# A nanobody against a putative pre-16S rRNA nuclease

The target is a putative pre-16S rRNA nuclease from Brockia lithotrophica, possibly a single domain of the full protein.

Target sequence: MGRVLALDVGTRTIGVAVSDPLGITAQGLETIFRRGGNEYARLLELLEKYEVTTVVIGYPRHLDGRPGETARQAEDVARFLAKRTDVEIVFWDERLTTQEALRALREAGASPARKKERKDVLAAQLLLDSYLRRRKGGTP

The binder, a nanobody, faces a site where a helix lies beside the edge of a β-sheet.

Starting nanobody: QVQLVESGGGLVQPRGSLRLSCAASGFTGDVIAMSWYRQAPGKEREMVSTIFSSGGSTNYSDSVKGRFTISRDNAKNTVYLHMNSLKPEDTAVYYCNANLLSENPWGQGTQVTVSS

Predicted structure:
Amino acid sequence: MGRVLALDVGTRTIGVAVSDPLGITAQGLETIFRRGGNEYARLLELLEKYEVTTVVIGYPRHLDGRPGETARQAEDVARFLAKRTDVEIVFWDERLTTQEALRALREAGASPARKKERKDVLAAQLLLDSYLRRRKGGTP
Amino acid sequence: QVQLVESGGGLVQPRGSLRLSCAASGFTGDVIAMSWYRQAPGKEREMVSTIFSSGGSTNYSDSVKGRFTISRDNAKNTVYLHMNSLKPEDTAVYYCNANLLSENPWGQGTQVTVSS
């Protein structure tokens, strides 16, 4: 049983979280800065290092159902992974996880500057947590 | 309820061609990607091709690149796999899969047999 990696894909960054080997808990891992393809090499390293079998990718969507601004970014990452690896790819609704991440950082007293820096990783962690709960039959 | 129904499989001679169809129904929201997978007897299911909704980008496994073409008819919610230059090793059950938001439904599969 391999780990699950969750990605919060933005235009400049990718927030990353990873599960434990049993797929029970989510841990924020890092922010990857996107610089002309270097992000893809880092993703491959992480997939190998953690023996990842499933990648959960947040899919941005407006409330009216239209694809969000970064939908193409999420799809491009998925296309790369599908070509270079045999991991299972799952798209997951991220509309609420960004708001939840900001709320959690505010309640923890994080400064505005720190909230911006940590939002991507926390959003990825919340995205992964949401996926893990649904996979085990938990209430969303 | 989302349903995927494959069709177009059958028996074909080597170097022949086939077109598979995957008709999707019950979709009310986003179809992010549609894929074809195949599984030969005694082997694991493998990705053949994927088409993404944003920008229409496509992906192919190395074993079919240049021979197979995936396309989509948005008006009919149907995805096609045009298979050319077929080989005996292409013999498999071909499955349609959709990546929806939070769901990944599968079709029941259609048999493709390339005679040796």

Residues are numbered sequentially along each chain, not by an antibody scheme. All structures and outcomes here are computed, and real binding may differ. Each variant is built on the best design so far, the incumbent, and compared with it.

## CDR3 and the target's strands

The binder with S102N, in CDR3, is predicted to outbind the incumbent. The original serine rests against target W92 and makes a backbone-to-backbone hydrogen bond with target F91. Asparagine keeps both and adds a hydrogen bond to the backbone of target D93, probably because its amide reaches farther than a hydroxyl. The swap is carried forward.

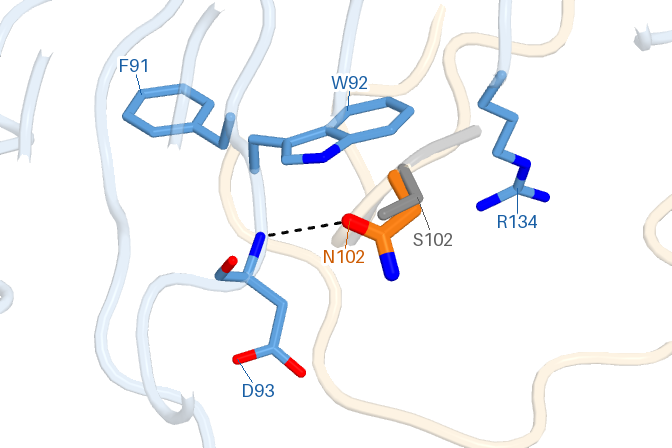
S102N near target F91, W92 and D93, with the old side chain in gray, the new one in orange and target residues in blue. Throughout, dashed lines are the polar contacts of just the one model drawn; a bond that most other predictions lack is treated as absent in the text.

Against the target, T58G in CDR2 together with L101F in CDR3 makes for a far worse binder in the prediction. In the incumbent, T58 has a backbone hydrogen bond to target R79, and L101 lies against target Y59, R61, W92 and D93. The variant finds no reliable binding position. Glycine may loosen CDR2, or phenylalanine may crowd its neighbours, but the effects cannot be separated.

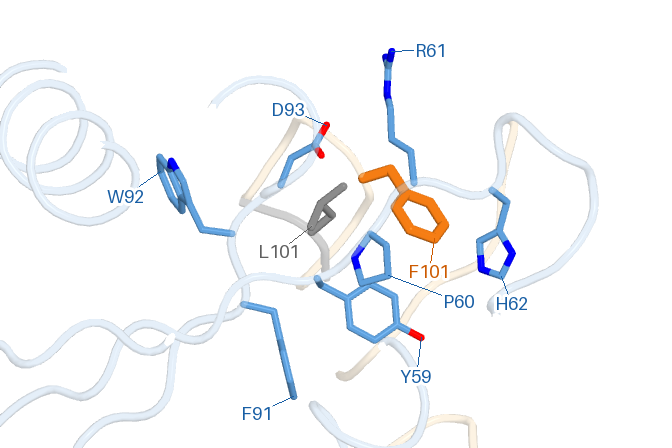
L101F beside target Y59, R61, W92 and D93.

For G55D in CDR2, with L101V and N104R in CDR3, the predicted consequence for complex formation is a large gain. Binder G55 only grazes target R72, whereas aspartate lies against target R79 and forms a salt bridge with it. Valine keeps all of leucine's partners with a smaller side chain. Arginine retains asparagine's hydrogen bond to the backbone of target I89 and adds packing and a salt bridge with target E88.

Nearby, binder F52 and N59 now touch target A82, and binder S54 gains a hydrogen bond to target R79, while N59 loses its bond to that residue's backbone. The new charge pairs are a plausible source of the gain, though this variant isolates no swap. All three are carried forward.

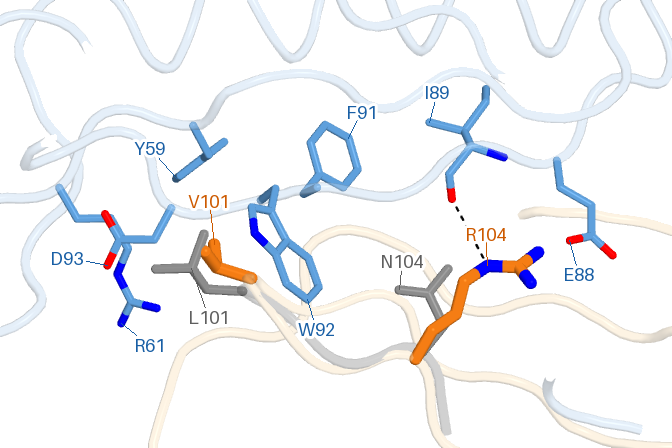
L101V and N104R among target Y59, R61, E88, I89 and W92.

The binder with N102P is expected to fall far short of the incumbent. Asparagine's hydrogen bonds to target F91 and D93 disappear, and proline merely brushes target W92. Proline has no backbone NH to donate and restricts the shape of the chain, so it probably cannot pair with the strand edge. Binder N99 and V101 pick up contacts with target F91, which do not make up the difference.

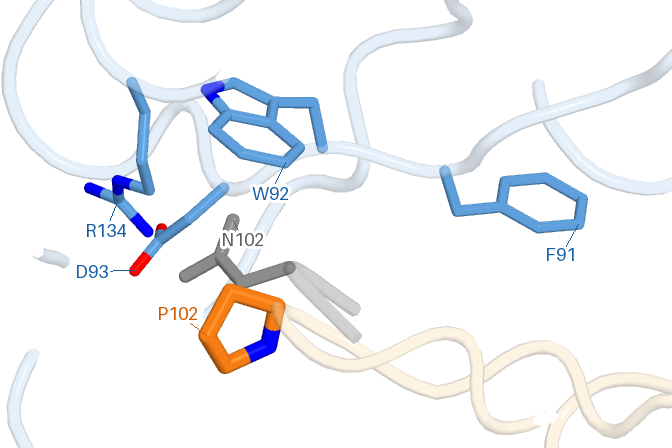
N102P beside target F91, W92 and D93.

## CDR2 and the helix face

Against the target, the CDR2 swap S54N makes for a worse predicted binder. Serine hydrogen-bonds to both E75 and R79 of the target helix, while asparagine keeps only the bond to E75. A compact hydroxyl seems to fit between these opposite charges better than a longer amide.

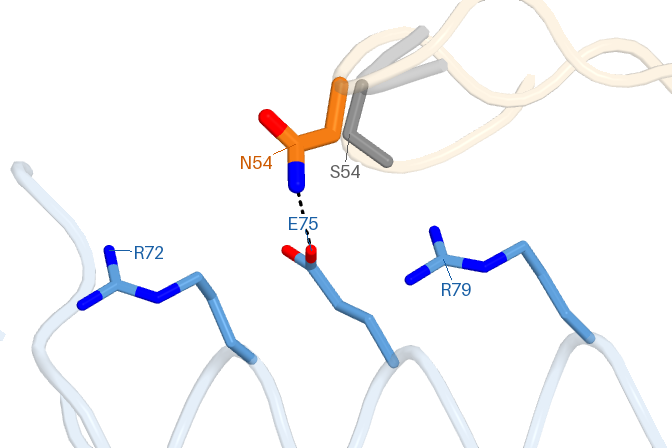
S54N near target R72, E75 and R79.

When S54Y is combined with N102A, the computed result is a large loss in binding. No dependable complex emerges to replace the one in which binder S54 bonds to target E75 and R79, and binder N102 to target F91 and D93. Tyrosine may be too large for the serine's place, and alanine has no side-chain group for hydrogen bonding. Either could be responsible.

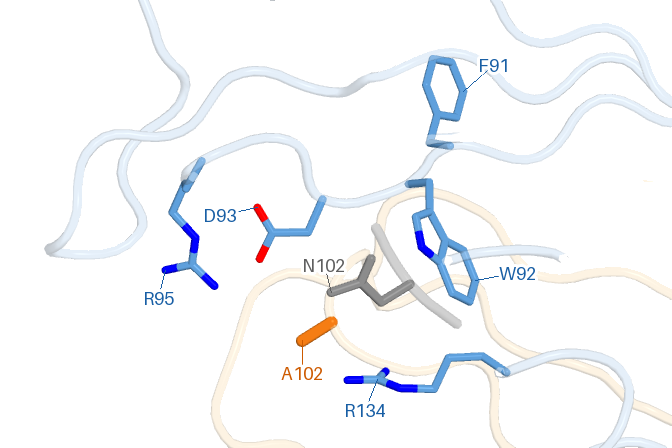
N102A next to target F91, W92 and D93.

The binder with F52N in CDR2, plus N102Q and R104D in CDR3, is predicted to underperform the incumbent by a wide margin. Its placement is too uncertain for contacts to be read. F52N removes the ring that covers target A78, R79 and A82. N102Q lengthens the side chain beside target D93, and R104D puts a negative charge where arginine pairs with target E88. Each could do harm, but their shares are unknown.

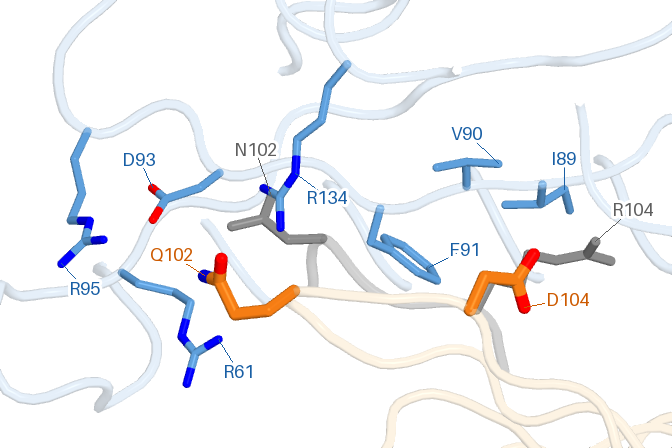
R104D and N102Q near target I89, V90, F91 and D93, with the variant overlaid on the earlier design's pose.

## The flanks of the site

N59P, in the binder's CDR2, makes for an essentially unchanged binder in the model. Asparagine and proline both sit against target A82 and K83. In the incumbent this position supplies packing and no hydrogen bond to the target, which may explain why proline is tolerated here and not at position 102. The incumbent keeps N59.

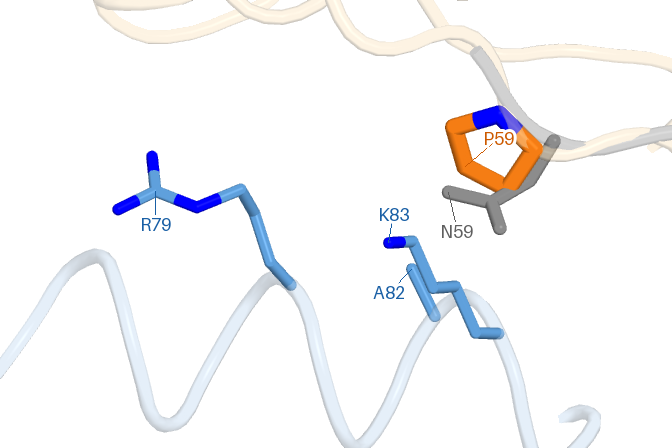
Binder N59P beside target R79, A82 and K83.

Reversing an earlier swap with R104N brings a predicted loss in complex formation. The salt bridge and packing with target E88 go, as does the hydrogen bond to target I89, leaving asparagine against target V90. The rest of the interface also shifts. Binder F52 leaves target A82 as binder M47 meets it, binder N59 regains its bond to the backbone of target R79, and binder E46 approaches the like charge of target D86. This variant isolates arginine's value, which plausibly lies in its reach and positive charge.

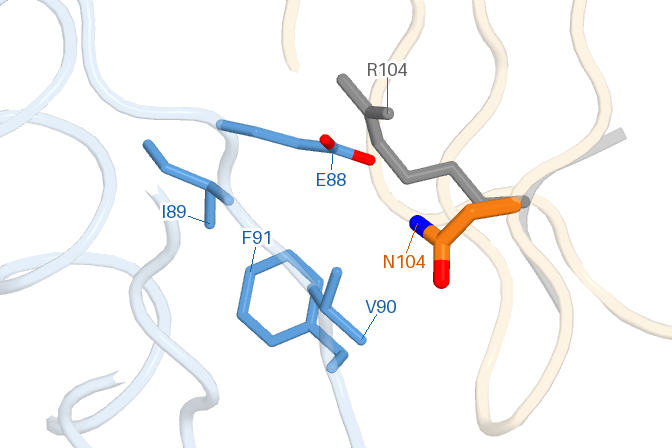
R104N along target E88, I89, V90 and F91.

The binder with I32Y in CDR1, N59D in CDR2 and N102L in CDR3 is expected to bind far less well than the incumbent. It settles into no trustworthy position. Tyrosine adds bulk where isoleucine fits against target Y59, E75 and F91. Aspartate brings a charge to the contact with target A82 and K83, and leucine lacks the amide available for bonding to target D93. The loss cannot be assigned to any one swap.

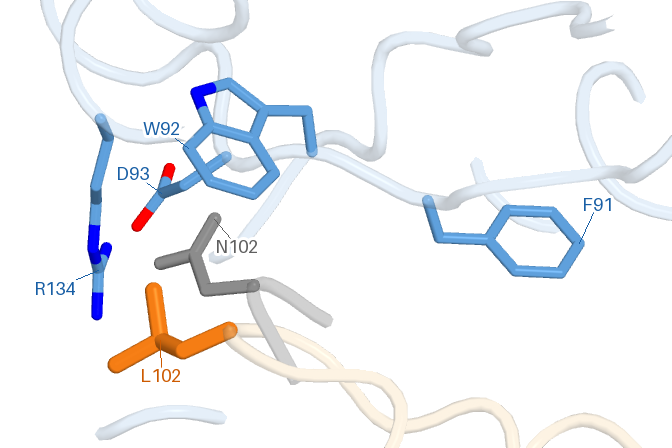
N102L near target F91, W92 and D93, with the variant superimposed on the earlier design's pose.

## CDR1 and its surroundings

Against the target, T28V in CDR1 with S53M in CDR2 makes for a better binder, by prediction. Neither position touches the target consistently, before or after, so contacts do not explain the gain. Both swaps exchange a hydroxyl-bearing side chain for a nonpolar one and might influence how the loops sit. They are carried forward together.

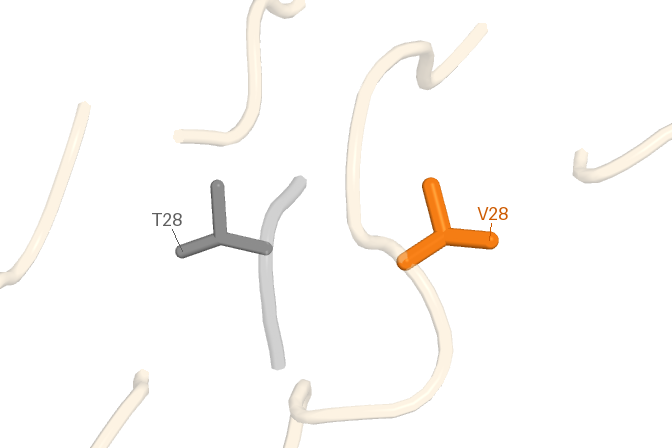
T28V, with the old binder overlaid on the new pose and no target residue near enough to draw.

The CDR1 swaps G29D, D30G and M34I together make no clear difference to predicted complex formation. None of the old or new residues has a lasting contact with the target. In effect, an aspartate and a glycine trade places while one hydrophobic side chain replaces another. The incumbent stands.

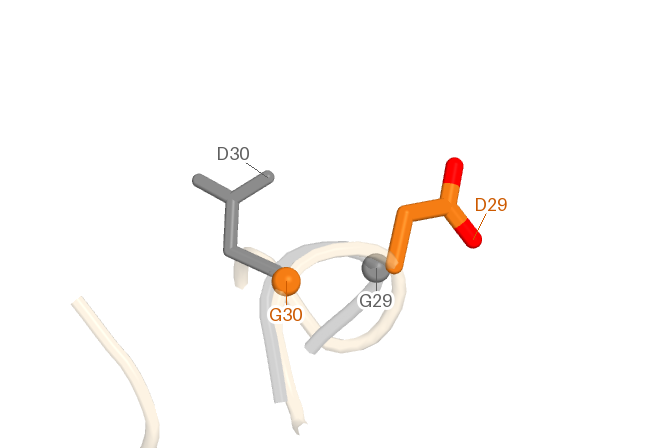
G29D and D30G, with no target residue close enough to show.

The binder with just D30G and M34I is predicted to underperform the incumbent. Again neither position has a steady target partner, although binder N59 loses its packing against target K83. This variant differs from the previous one only in lacking G29D, so that aspartate appears to offset the cost of the pair. It may preserve the loop's charge or avoid a flexible pair of adjacent glycines.

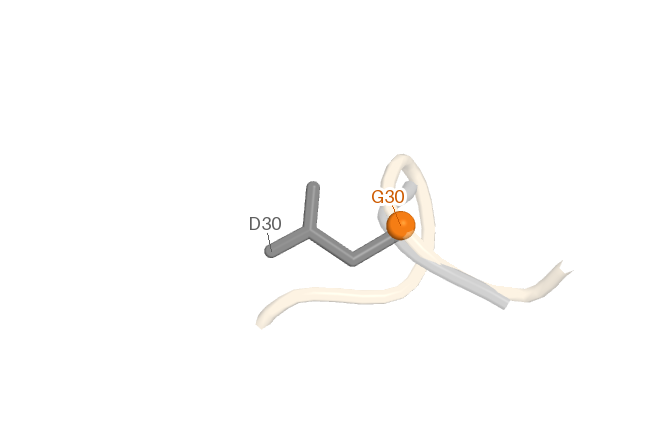
D30G, with no target residue within drawing range.

Pairing S54Y in CDR2 with N99T in CDR3 makes for a much worse binder in the computation. In the current incumbent, S54 hydrogen-bonds to target E75, while N99 bonds to the backbone of target I89 and rests on target F91. The variant has no well-defined placement. Threonine may be too short to reach the strand. Both variants containing S54Y fare badly, which casts suspicion on tyrosine, but it never appears alone.

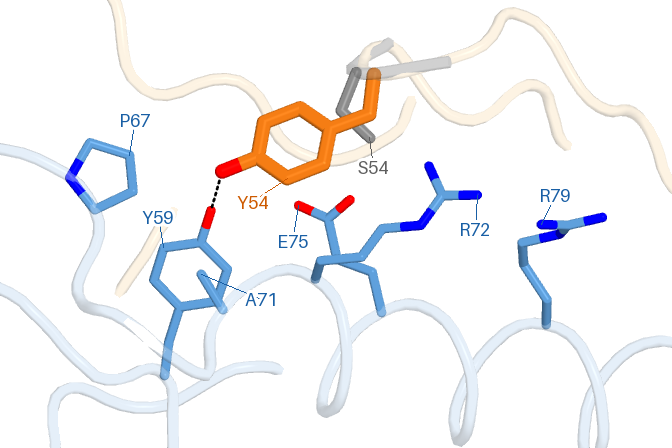
S54Y near target Y59, R72, E75 and R79.

For I32A, in CDR1, the expected consequence is a large loss of binding. Isoleucine fits against target Y59, E75 and F91, spanning helix and sheet, and with alanine no credible complex forms. Since this is the only swap, the isoleucine side chain is clearly implicated. A methyl group probably leaves too much of that space empty.

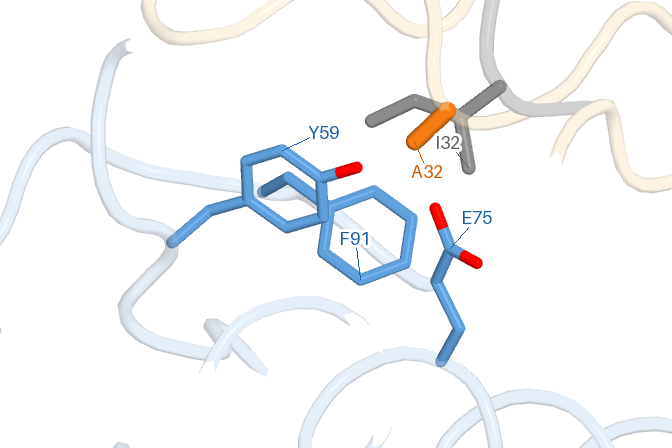
I32A facing target Y59, E75 and F91.

## What this target wants

The best design carries T28V, S53M, G55D, L101V, S102N and N104R. It is predicted to bind far better than the starting nanobody, with moderate confidence in the modelled interface.

Final nanobody: QVQLVESGGGLVQPRGSLRLSCAASGFVGDVIAMSWYRQAPGKEREMVSTIFMSDGSTNYSDSVKGRFTISRDNAKNTVYLHMNSLKPEDTAVYYCNANLVNERPWGQGTQVTVSS

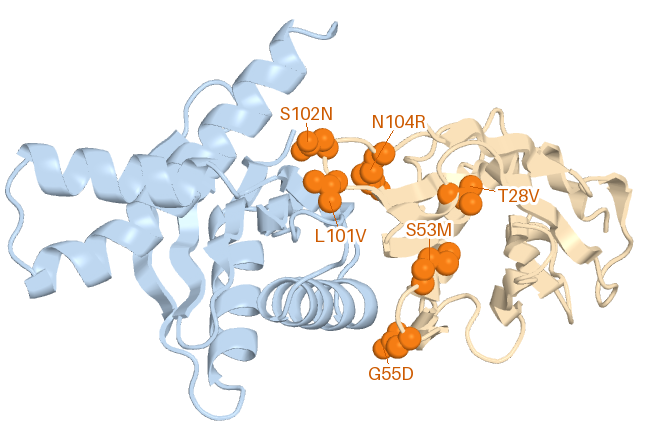
The final complex, with the target in pale blue, the binder in pale orange and side chains that differ from the start as orange spheres.

The predictions favor a binder that holds both the helix and the neighbouring strand edge. Between them, binder position 32 wants a substantial hydrophobic side chain such as isoleucine. Along the strand, the favored residues are asparagine at 102, bonding to the backbone of target F91 and D93, and arginine at 104, pairing with target E88. Binder N99 adds a bond to target I89, and V101 packs against target Y59, R61, W92 and D93, though neither is varied alone.

On the helix, the predictions favor a small hydroxyl at binder position 54, beside target E75. The best design also has an aromatic ring at 52 covering target A78, R79 and A82, and an acid at 55 pairing with target R79, with their separate contributions untested. Binder position 59 accepts asparagine or proline.

The clearest things to avoid are alanine at binder position 32, proline at 102, and asparagine at 54 or 104. Larger aromatic residues at 32, 54 and 101 are suspect, but only on evidence from combined swaps. Positions off the interface also deserve care, since changes there can move predicted binding in either direction.